# Reading a Nanobody Against a Cyclophilin TM1367-like Domain, One Substitution at a Time

The target is the cyclophilin TM1367-like domain-containing protein from Spirochaeta thermophila, possibly one domain of it: MKVRLVIDEEVFEAELFDTPLGRAIAALLPVEGRGAFWGSEIYFPIALRRSLERPQELVQPGDLAYWPGGPSFCIFWGPTPISGPGEIRPASEVEVFGRITSDLAGFDRVKRPVVRVERVE

The starting design is a nanobody, numbered sequentially along its chain: QVQLQESGGGLVQSGGSLRLSCAASRNILDFLAMGWYRQAPGNQRELVASIAKDGRTNYVDSVKGRFTISRDIAENTVYLQMNSLNPEDTAVYYCKGWFFDDGRIHSYWGKGTQVTVSS

The predicted pose of the binder on its target:
């Protein structure tokens, strides 16, 4: 499923995976939230509580992930404060449900991480 | 308030060992993660090792196999065992913790402890 992320004044194109989690996230769209930075991550609250089926300790640039600790919608484009060299490490296990398909350079211009996520029709 | 206090630094010869301690003023299981950073003169602080709430550990490549992060939950203390030290490990070592509250991640630093490795 194609989605658009509007973050501050920047626009990113992404896809949600056809997984139970990806479909659960898609069913909530559109979502909007005031996010926060944690290194090269933006996270914001999401009204979804579920167990991780495919937990991951590491993610890739552009990954969209669910963090049950918030619970949060997490957007990664680079290292977090606990990442070692060449890795992107979330605070704890997440499940990746999508990925940004457009250029990640726009994150350098994000100052206020107000996030809106919507379907592309 | 969260307070973190490091101890165990000092002067050691190359090839030697030290064990750093970080005592926390609250239950260390309340943190998302805790970690050790170091800062050599003229450099930025860099991550050395981290331990997540669930006990998973991570190390930077330069210390893998030589350093071990661990914790004692009953004593609210995180440790860094440093073996096979070399002069490049000389730095101030800082304990850091991340705490999630009210939808946000907060962080706290210790004051640091000096580690000096002589050749």
């Amino acid at each position: 499923m194609k989605v658009r992320l509007v973050i501050d004044e920047e626009v990113f194109e992404a896809e949600l995976f056809d997984t139970p989690l990806g479909r659960a996230i898609a069913a909530l769209l559109p979502v909007e939230g005031r996010g926060a930075f944690w290194g090269s991550e933006i996270y914001f609250p999401i009204a979804l509580r579920r167990s991780l089926e495919r937990p991951q300790e590491l993610v890739q640039p552009g990954d969209l992930a669910y963090w049950p600790g918030g619970p949060s919608f997490c957007i990664f484009w680079g290292p977090t404060p606990i990442s070692g060299p060449g890795e992107i490490r979330p605070a704890s296990e997440v499940e990746v449900f999508g990925r940004i398909t457009s250029d990640l350079a726009g994150f350098d211009r994000v100052k206020r991480p107000v996030v809106r996520v919507e379907r592309v029709e | 308030q969260v307070q973190l206090q490091e101890s165990g630094g000092g002067l050691v010869q190359s090839g030697g060992s030290l064990r750093l301690s970080c005592a926390a003023s609250r239950n260390i299981l309340d943190f998302l993660a805790m970690g050790w950073y170091r800062q050599a003169p003229g450099n930025q602080r860099e991550l050395v090792a981290s331990i997540a709430k669930d006990g998973r550990t991570n190390y930077v490549d330069s210390v893998k196999g030589r350093f071990t992060i661990s914790r004692d939950i009953a004593e609210n203390t995180v440790y860094l065992q440093m073996n096979s030290l070399n002069p490049e490990d000389t730095a101030v070592y800082y304990c850091k913790g991340w705490f999630f509250d009210d939808g946000r991640i907060h962080s706290y630093w210790g004051k640091g402890t000096q580690v000096t490795v002589s050749s």

Every structure and every verdict on binding below is computed; nothing here has been measured at the bench.

## L32Y/R56E

Would you expect L32Y/R56E, one substitution in CDR1 and one in CDR2, to help this binder engage the target? No, the pair is predicted to hinder engagement, and by a large margin. In the starting design, L32 rests against the target's W67 and A91, while R56 forms salt bridges with the target's E57 and E93. In the variant, neither new side chain is placed reliably, so there are no new contacts to read. R56E puts a negative charge where the target is already acidic, and repulsion is a likely part of the trouble. L32Y changes at the same time, though, so the blame can't be divided. The starting design remains the current lead.

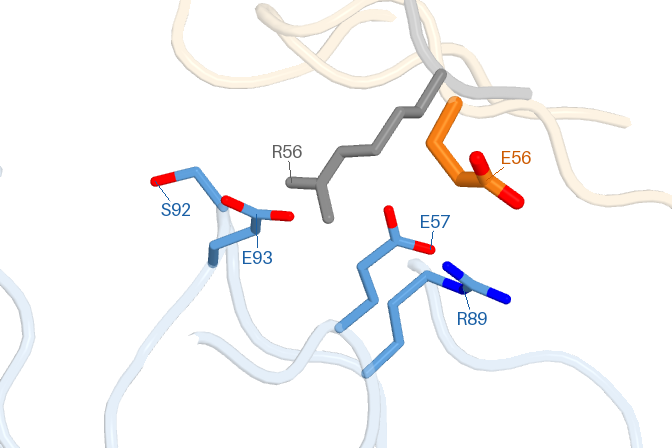
Close-up of R56E, with the old side chain in gray, the new one in orange and the target's E57, R89, S92 and E93 in blue. Here and below, any dashes link polar atoms that lie close in one sampled model; the text counts only contacts that most of the models share.

## D101E

If D101E were adopted, in CDR3, would it be worth keeping for binding purposes? Not especially; predicted binding barely changes. D101 has no steady contact with the target, and neither does E101. The substitution keeps the negative charge and lengthens the side chain a little, so a neutral result is what we might expect at a position that doesn't touch the target. The current lead stays as it is.

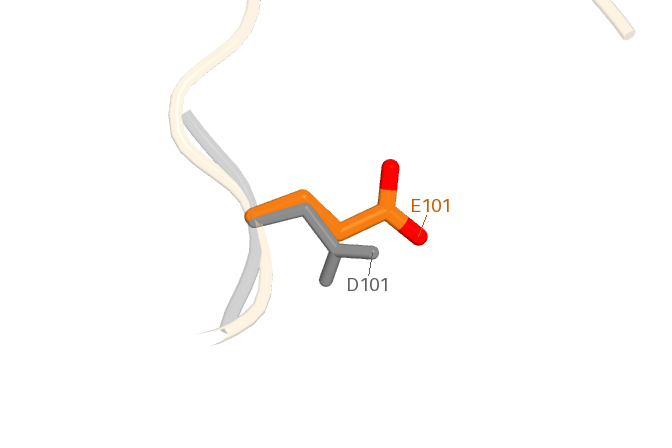
Close-up of D101E, with no target residue near enough to be drawn.

## R104E/I105F

Briefly: R104E/I105F, two neighbors in CDR3, and binding? The pair impairs it, with a large predicted loss. In the current lead, R104 lies against the target's A36. I105 sits on W38 and Y43, and its backbone hydrogen-bonds to Y43. In the variant, E104 has only a slight contact with Y43. F105 keeps the old contacts, backbone bond included, and adds W67 and A91, while the binder's L32 loses its own contact with A91. So more contact at 105 doesn't rescue the design. Perhaps the bulkier ring competes with L32 for space, but with two substitutions at once we can't say which does the damage. The current lead is unchanged.

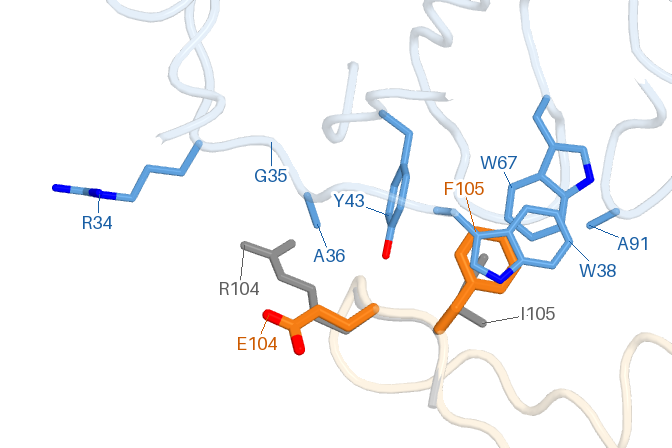
Close-up of R104E and I105F, with the target's R34, G35, A36, W38, Y43, W67 and A91.

## R104Y

Is R104Y deleterious to binding of the target? No; it is predicted to be advantageous, a plain improvement. R104 had only A36 to lean on. Y104 reaches A36, Y43 and P45, and its side chain hydrogen-bonds to the backbone of the target's R34. Two hydrogen bonds disappear elsewhere, from the binder's Y37 to the backbone of P81 and from its N58 to E87, yet the balance is still favorable. A likely reason is that an aromatic ring with a polar hydroxyl suits this mix of nonpolar surface and exposed backbone better than a charged chain does. R104Y is carried forward, and the current lead now has Y104.

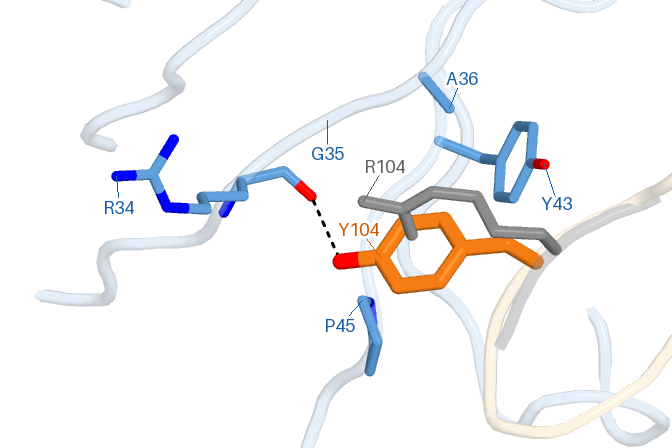
Close-up of R104Y, with the target's R34, G35, A36, Y43 and P45.

## Y104L

Is the Y104L variant predicted to be the better binder here? No, it is predicted worse, by a plain margin. The tyrosine's hydrogen bond to the backbone of R34 goes, and so does its contact with P45. What remains is light contact with A36 and Y43. Leucine is greasy enough for a nonpolar patch, but it has neither the ring nor the hydroxyl, and that probably explains the loss. The current lead keeps Y104.

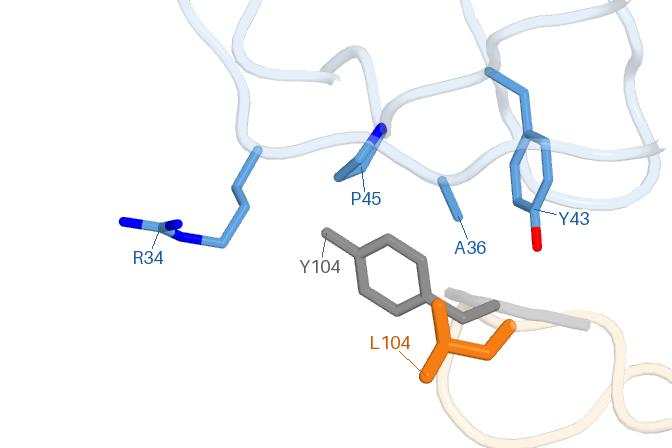
Close-up of Y104L, with the target's R34, A36, Y43 and P45.

## Y104I

Would you expect Y104I to help this binder engage the target? No, it is predicted to hinder engagement, again plainly. I104 keeps only a faint contact with Y43; A36, P45 and the hydrogen bond to R34's backbone are all gone. The inference is the same as for leucine: a small aliphatic side chain can't replace a large aromatic one that also carries a polar group. Y104 stays in the current lead.

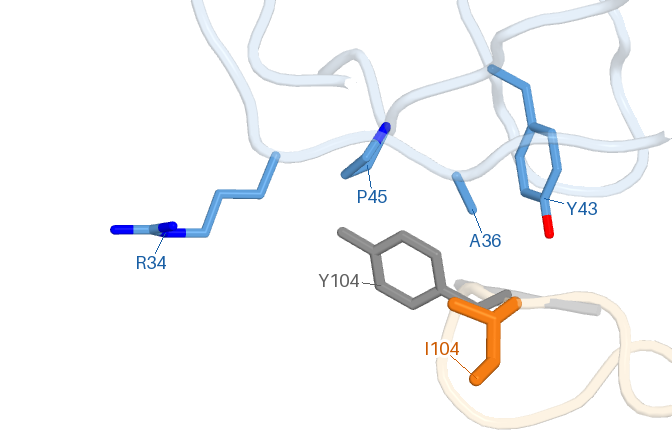
Close-up of Y104I, with the target's R34, A36, Y43 and P45.

## F100T/Y104M

If F100T/Y104M were adopted, both in CDR3, would it be worth keeping for binding purposes? No, predicted binding declines with it, and the drop is large. F100 starts against the target's W67 and G70; T100 has only weak contact with W67 and G69. M104 holds on to Y43 but loses A36, P45 and the hydrogen bond to R34's backbone. There are gains nearby, with the binder's R56 meeting R89 and its I105 meeting W67, but they don't make up the difference. Losing two aromatic rings probably hurts, though this variant can't tell us which matters more. The current lead holds.

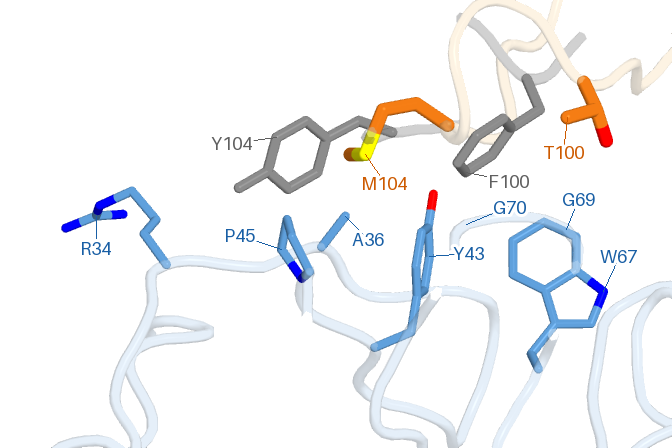
Close-up of F100T and Y104M, with the target's R34, A36, Y43, P45, W67, G69 and G70.

## G103N

Briefly: G103N, in CDR3, and binding? No effect is predicted, or close to none. G103 has slight contact with the target's Y43 and P45. N103 makes a firmer contact with P45 and no longer touches Y43. Perhaps the gain and the loss roughly cancel. The current lead keeps G103.

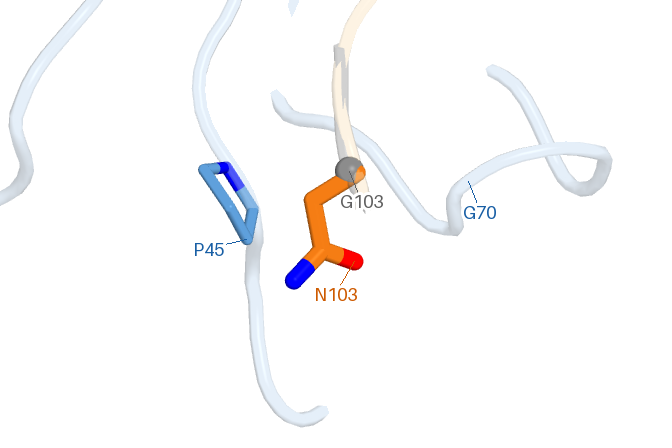
Close-up of G103N, with the target's P45 and G70.

## I105F

Is I105F, now on its own, deleterious to binding of the target? Yes, it is predicted to be deleterious, and strongly so. Look only at position 105 and you would guess otherwise: F105 keeps W38, Y43 and the backbone hydrogen bond to Y43, and adds W67 and A91. The cost appears next door, where the binder's Y104 loses its hydrogen bond to R34's backbone and its contact with P45. The larger ring may be displacing its neighbor. The current lead keeps I105.

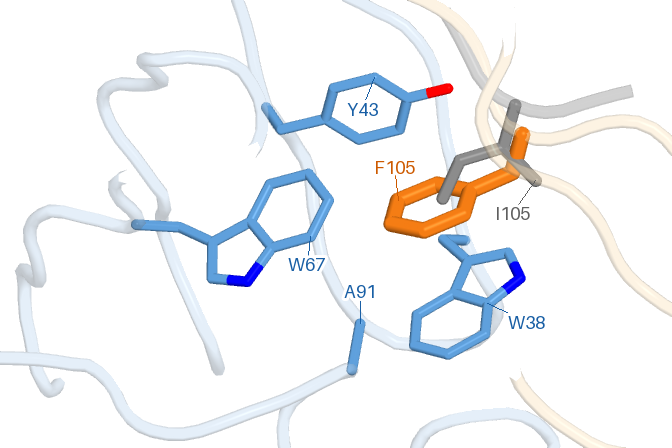
Close-up of I105F, with the target's W38, Y43, W67 and A91.

## Y104N

Is the Y104N variant predicted to be the better binder here? No, it is predicted to be much worse. N104 has only weak contact with A36 and Y43, and both P45 and the hydrogen bond to R34's backbone are lost. Asparagine is polar, but it is small and has no ring, so it probably covers too little of this nonpolar surface. Polarity alone doesn't seem to be enough. Y104 stays in the current lead.

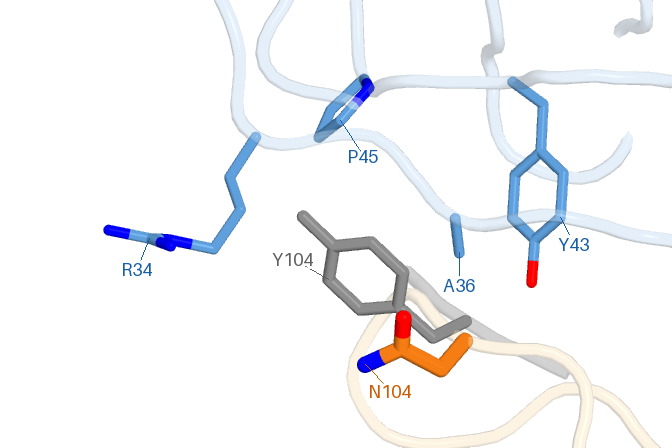
Close-up of Y104N, with the target's R34, A36, Y43 and P45.

## N58A

Would you expect N58A, in CDR2, to help this binder engage the target? Yes, it is predicted to help, by a plain margin. That may surprise you, because N58 looks busy in the current lead: it hydrogen-bonds to the backbone of I82 and to R89, and also lies against R89. A58 has only slight contact with I82, S83 and G84. Around it, however, the binder's S50 gains a hydrogen bond to the backbone of P81, and R56 comes into contact with R89. One possible reading is that a smaller side chain at 58 lets its neighbors settle better. N58A is carried forward, so the current lead now has A58 and Y104.

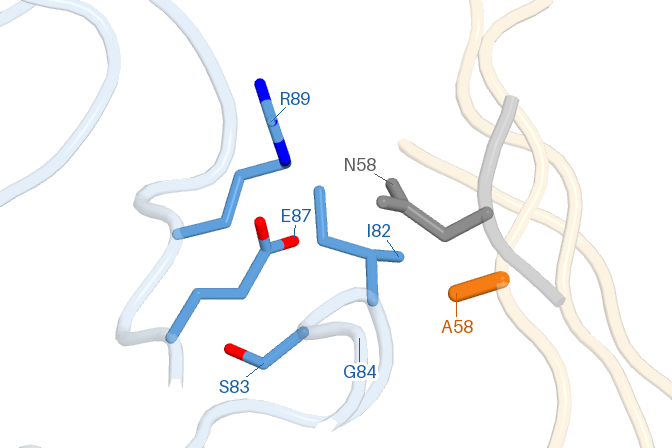
Close-up of N58A, with the target's I82, S83, G84, E87 and R89.

## L32P

If L32P were adopted, in CDR1, would it be worth keeping for binding purposes? No, predicted binding declines sharply with it. L32 touches W67 and A91; P32 keeps W67 alone. The binder's R56 gains contact with E57, but S50 loses its hydrogen bond to P81's backbone. Proline is rigid and smaller than leucine, so it may both fill the site less well and disturb the loop around it. The current lead keeps L32.

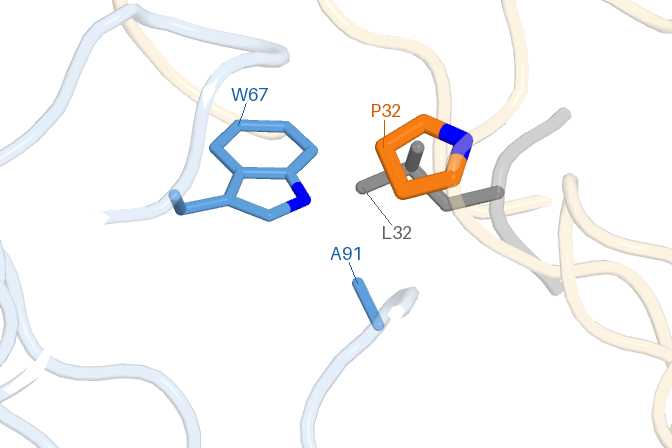
Close-up of L32P, with the target's W67 and A91.

## R56K/W98R

Briefly: R56K/W98R, one in CDR2 and one in CDR3, and binding? The pair impairs it, with a large predicted loss. In the current lead, R56 lies along R89 despite the like charge, and W98 covers W38 and P81. In the variant, neither replacement is placed reliably. R56K keeps the positive charge, whereas W98R swaps a big aromatic for a charged chain on a nonpolar surface. That makes W98R the likelier culprit, but the two aren't tested apart. The current lead is unchanged.

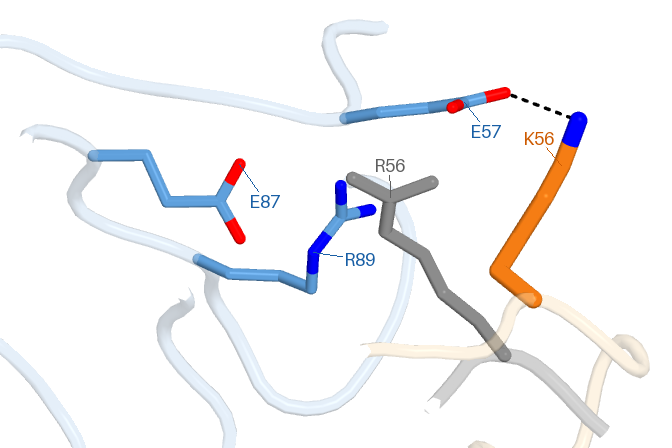
Close-up of R56K, with the target's E57, E87 and R89.

## Y104R/I105L

Is Y104R/I105L deleterious to binding of the target? Yes, it is predicted to be deleterious, and heavily. The contacts of Y104 with R34, A36, Y43 and P45, and those of I105 with W38 and Y43, can't be traced in the variant, because neither new side chain is placed reliably. Y104R restores the starting residue, which already looked the weaker choice, so it probably contributes. How much I105L adds is unknown. The current lead keeps Y104 and I105.

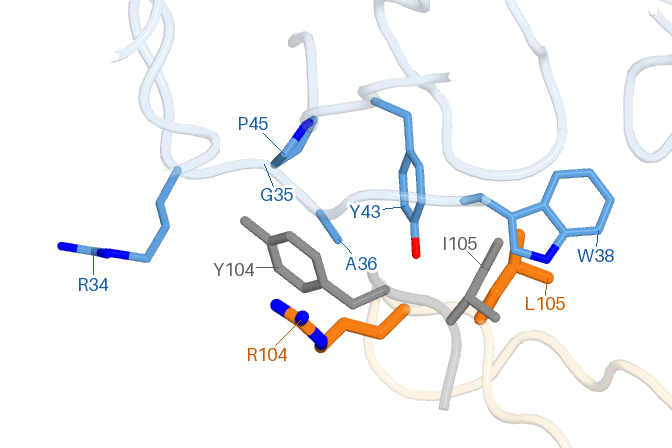
Close-up of Y104R and I105L, with the target's R34, G35, A36, W38, Y43 and P45.

## Y59W/F99L

Is the Y59W/F99L variant, with one substitution in CDR2 and one in CDR3, predicted to be the better binder here? Yes, it is predicted better, by a plain margin. Now try to find the reason in the contacts. Residue 59 only grazes the target's P85, before and after. Residue 99 has no steady contact either way. The contacts don't explain the gain, and we can't say which substitution brings it. Both are carried forward, so the current lead now has A58, W59, L99 and Y104.

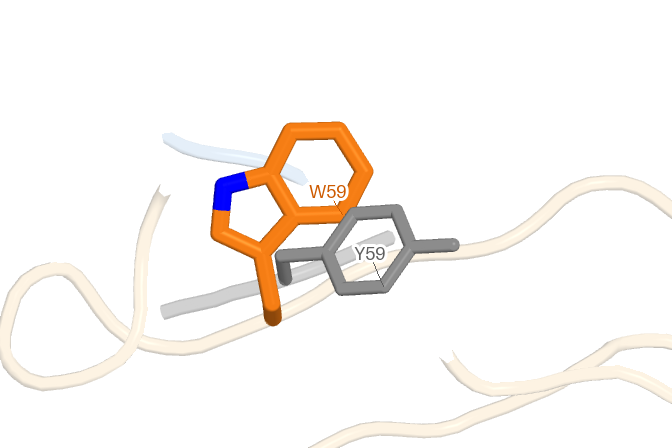
Close-up of Y59W, with no target residue near enough to be drawn.

## L32A/G103P

Would you expect L32A/G103P to help this binder engage the target? No, the pair is predicted to hinder engagement by a large margin. A32 keeps W67 but loses A91, while P103 gains a firmer contact with P45 and gives up Y43. The binder's R56, W98 and Y104 pick up contacts with E57, I82 and G35. Against that, L47 and S50 both lose P81, and A52 loses I82. Alanine is smaller than leucine and probably fills the site by W67 less well, but G103P may share the blame. The current lead stays.

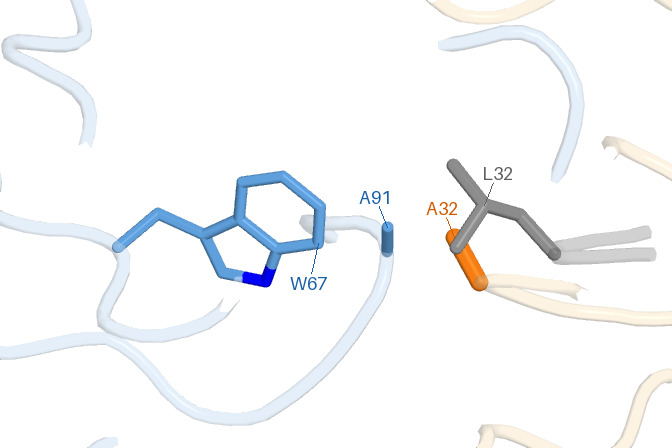
Close-up of L32A, with the target's W67 and A91.

## A33S

If A33S were adopted, in CDR1, would it be worth keeping for binding purposes? No, predicted binding declines with it, and by a lot. At position 33 itself almost nothing happens: alanine and serine both have only light contact with I82. The losses are in the binder's neighboring residues, where L47 and S50 let go of P81 and A52 lets go of I82. A polar hydroxyl may be unwelcome in this tight, nonpolar spot. The current lead keeps A33.

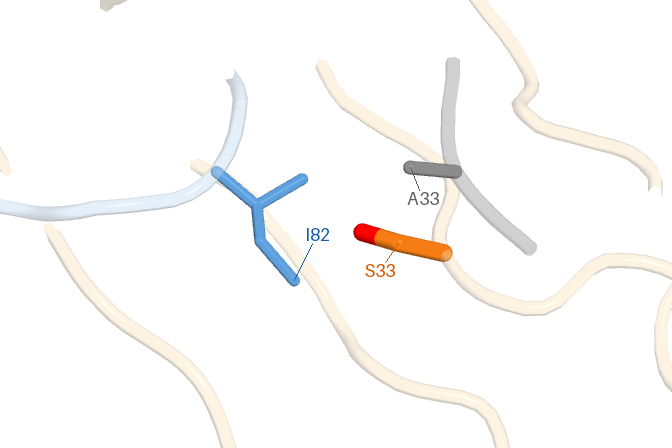
Close-up of A33S, with the target's I82.

## F100S

Briefly: F100S, in CDR3, and binding? It impairs it, with a large predicted loss. F100 lies against W67 and G70; S100 has only weak contact with W67 and G69. This time the position is tested alone, and the likely reason is simple: a small polar side chain can't cover a tryptophan as a phenylalanine ring does. The current lead keeps F100.

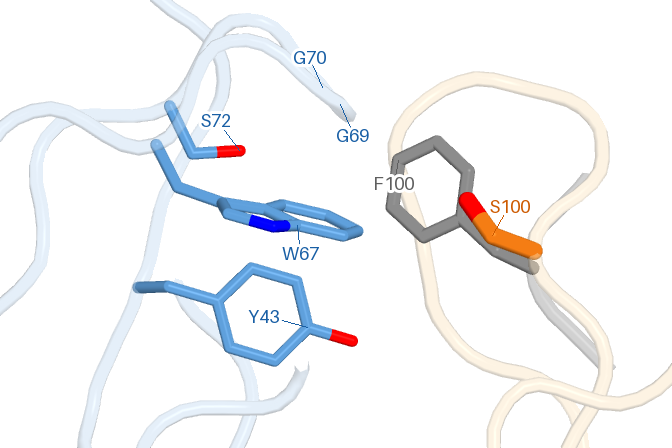
Close-up of F100S, with the target's Y43, W67, G69, G70 and S72.

## What This Target Wants From a Binder

The overall best is the current lead as it now stands, the starting design with N58A/Y59W/F99L/R104Y, and it is predicted to bind far better than the start: QVQLQESGGGLVQSGGSLRLSCAASRNILDFLAMGWYRQAPGNQRELVASIAKDGRTAWVDSVKGRFTISRDIAENTVYLQMNSLNPEDTAVYYCKGWLFDDGYIHSYWGKGTQVTVSS

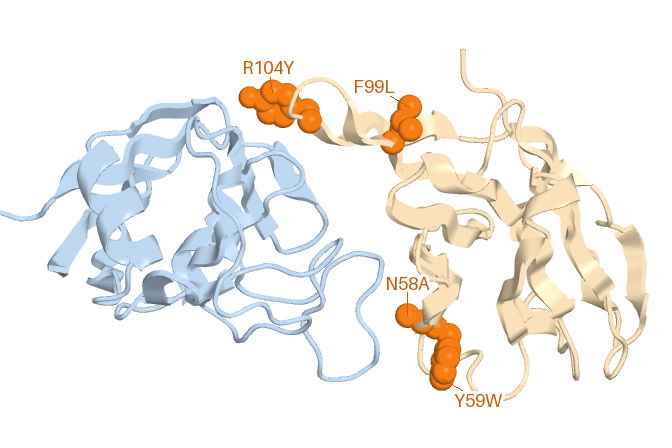
The whole final complex, with the target in pale blue, the binder in pale orange and the side chains that differ from the start as orange spheres.

What do the predictions favor? Above all, a nonpolar, largely aromatic CDR3. Position 104 wants tyrosine, which combines a ring for A36, Y43 and P45 with a hydrogen bond to R34's backbone; leucine, isoleucine and asparagine each fall short alone, and arginine is weaker too. Position 100 wants phenylalanine against W67. Position 105 wants isoleucine, since phenylalanine gains contacts there and still loses overall. W98, over W38 and P81, looks worth keeping, though it is only tested alongside R56K.

In CDR1, keep leucine at 32, where proline fails alone, and alanine at 33, where even serine is costly. In CDR2, a small residue at 58 is favored, and a positive charge at 56 makes sense beside E57, though both tests of that position come with a second substitution. Y59W/F99L is worth keeping as a pair, for reasons the contacts don't reveal. Positions 101 and 103 tolerate the single substitutions tried, D101E and G103N.

What should be avoided? Small or polar replacements for the aromatics facing the target, extra bulk at 105, and probably negative charge near E57. And don't judge a substitution by its own contacts alone: I105F and N58A both turn out opposite to what those contacts suggest.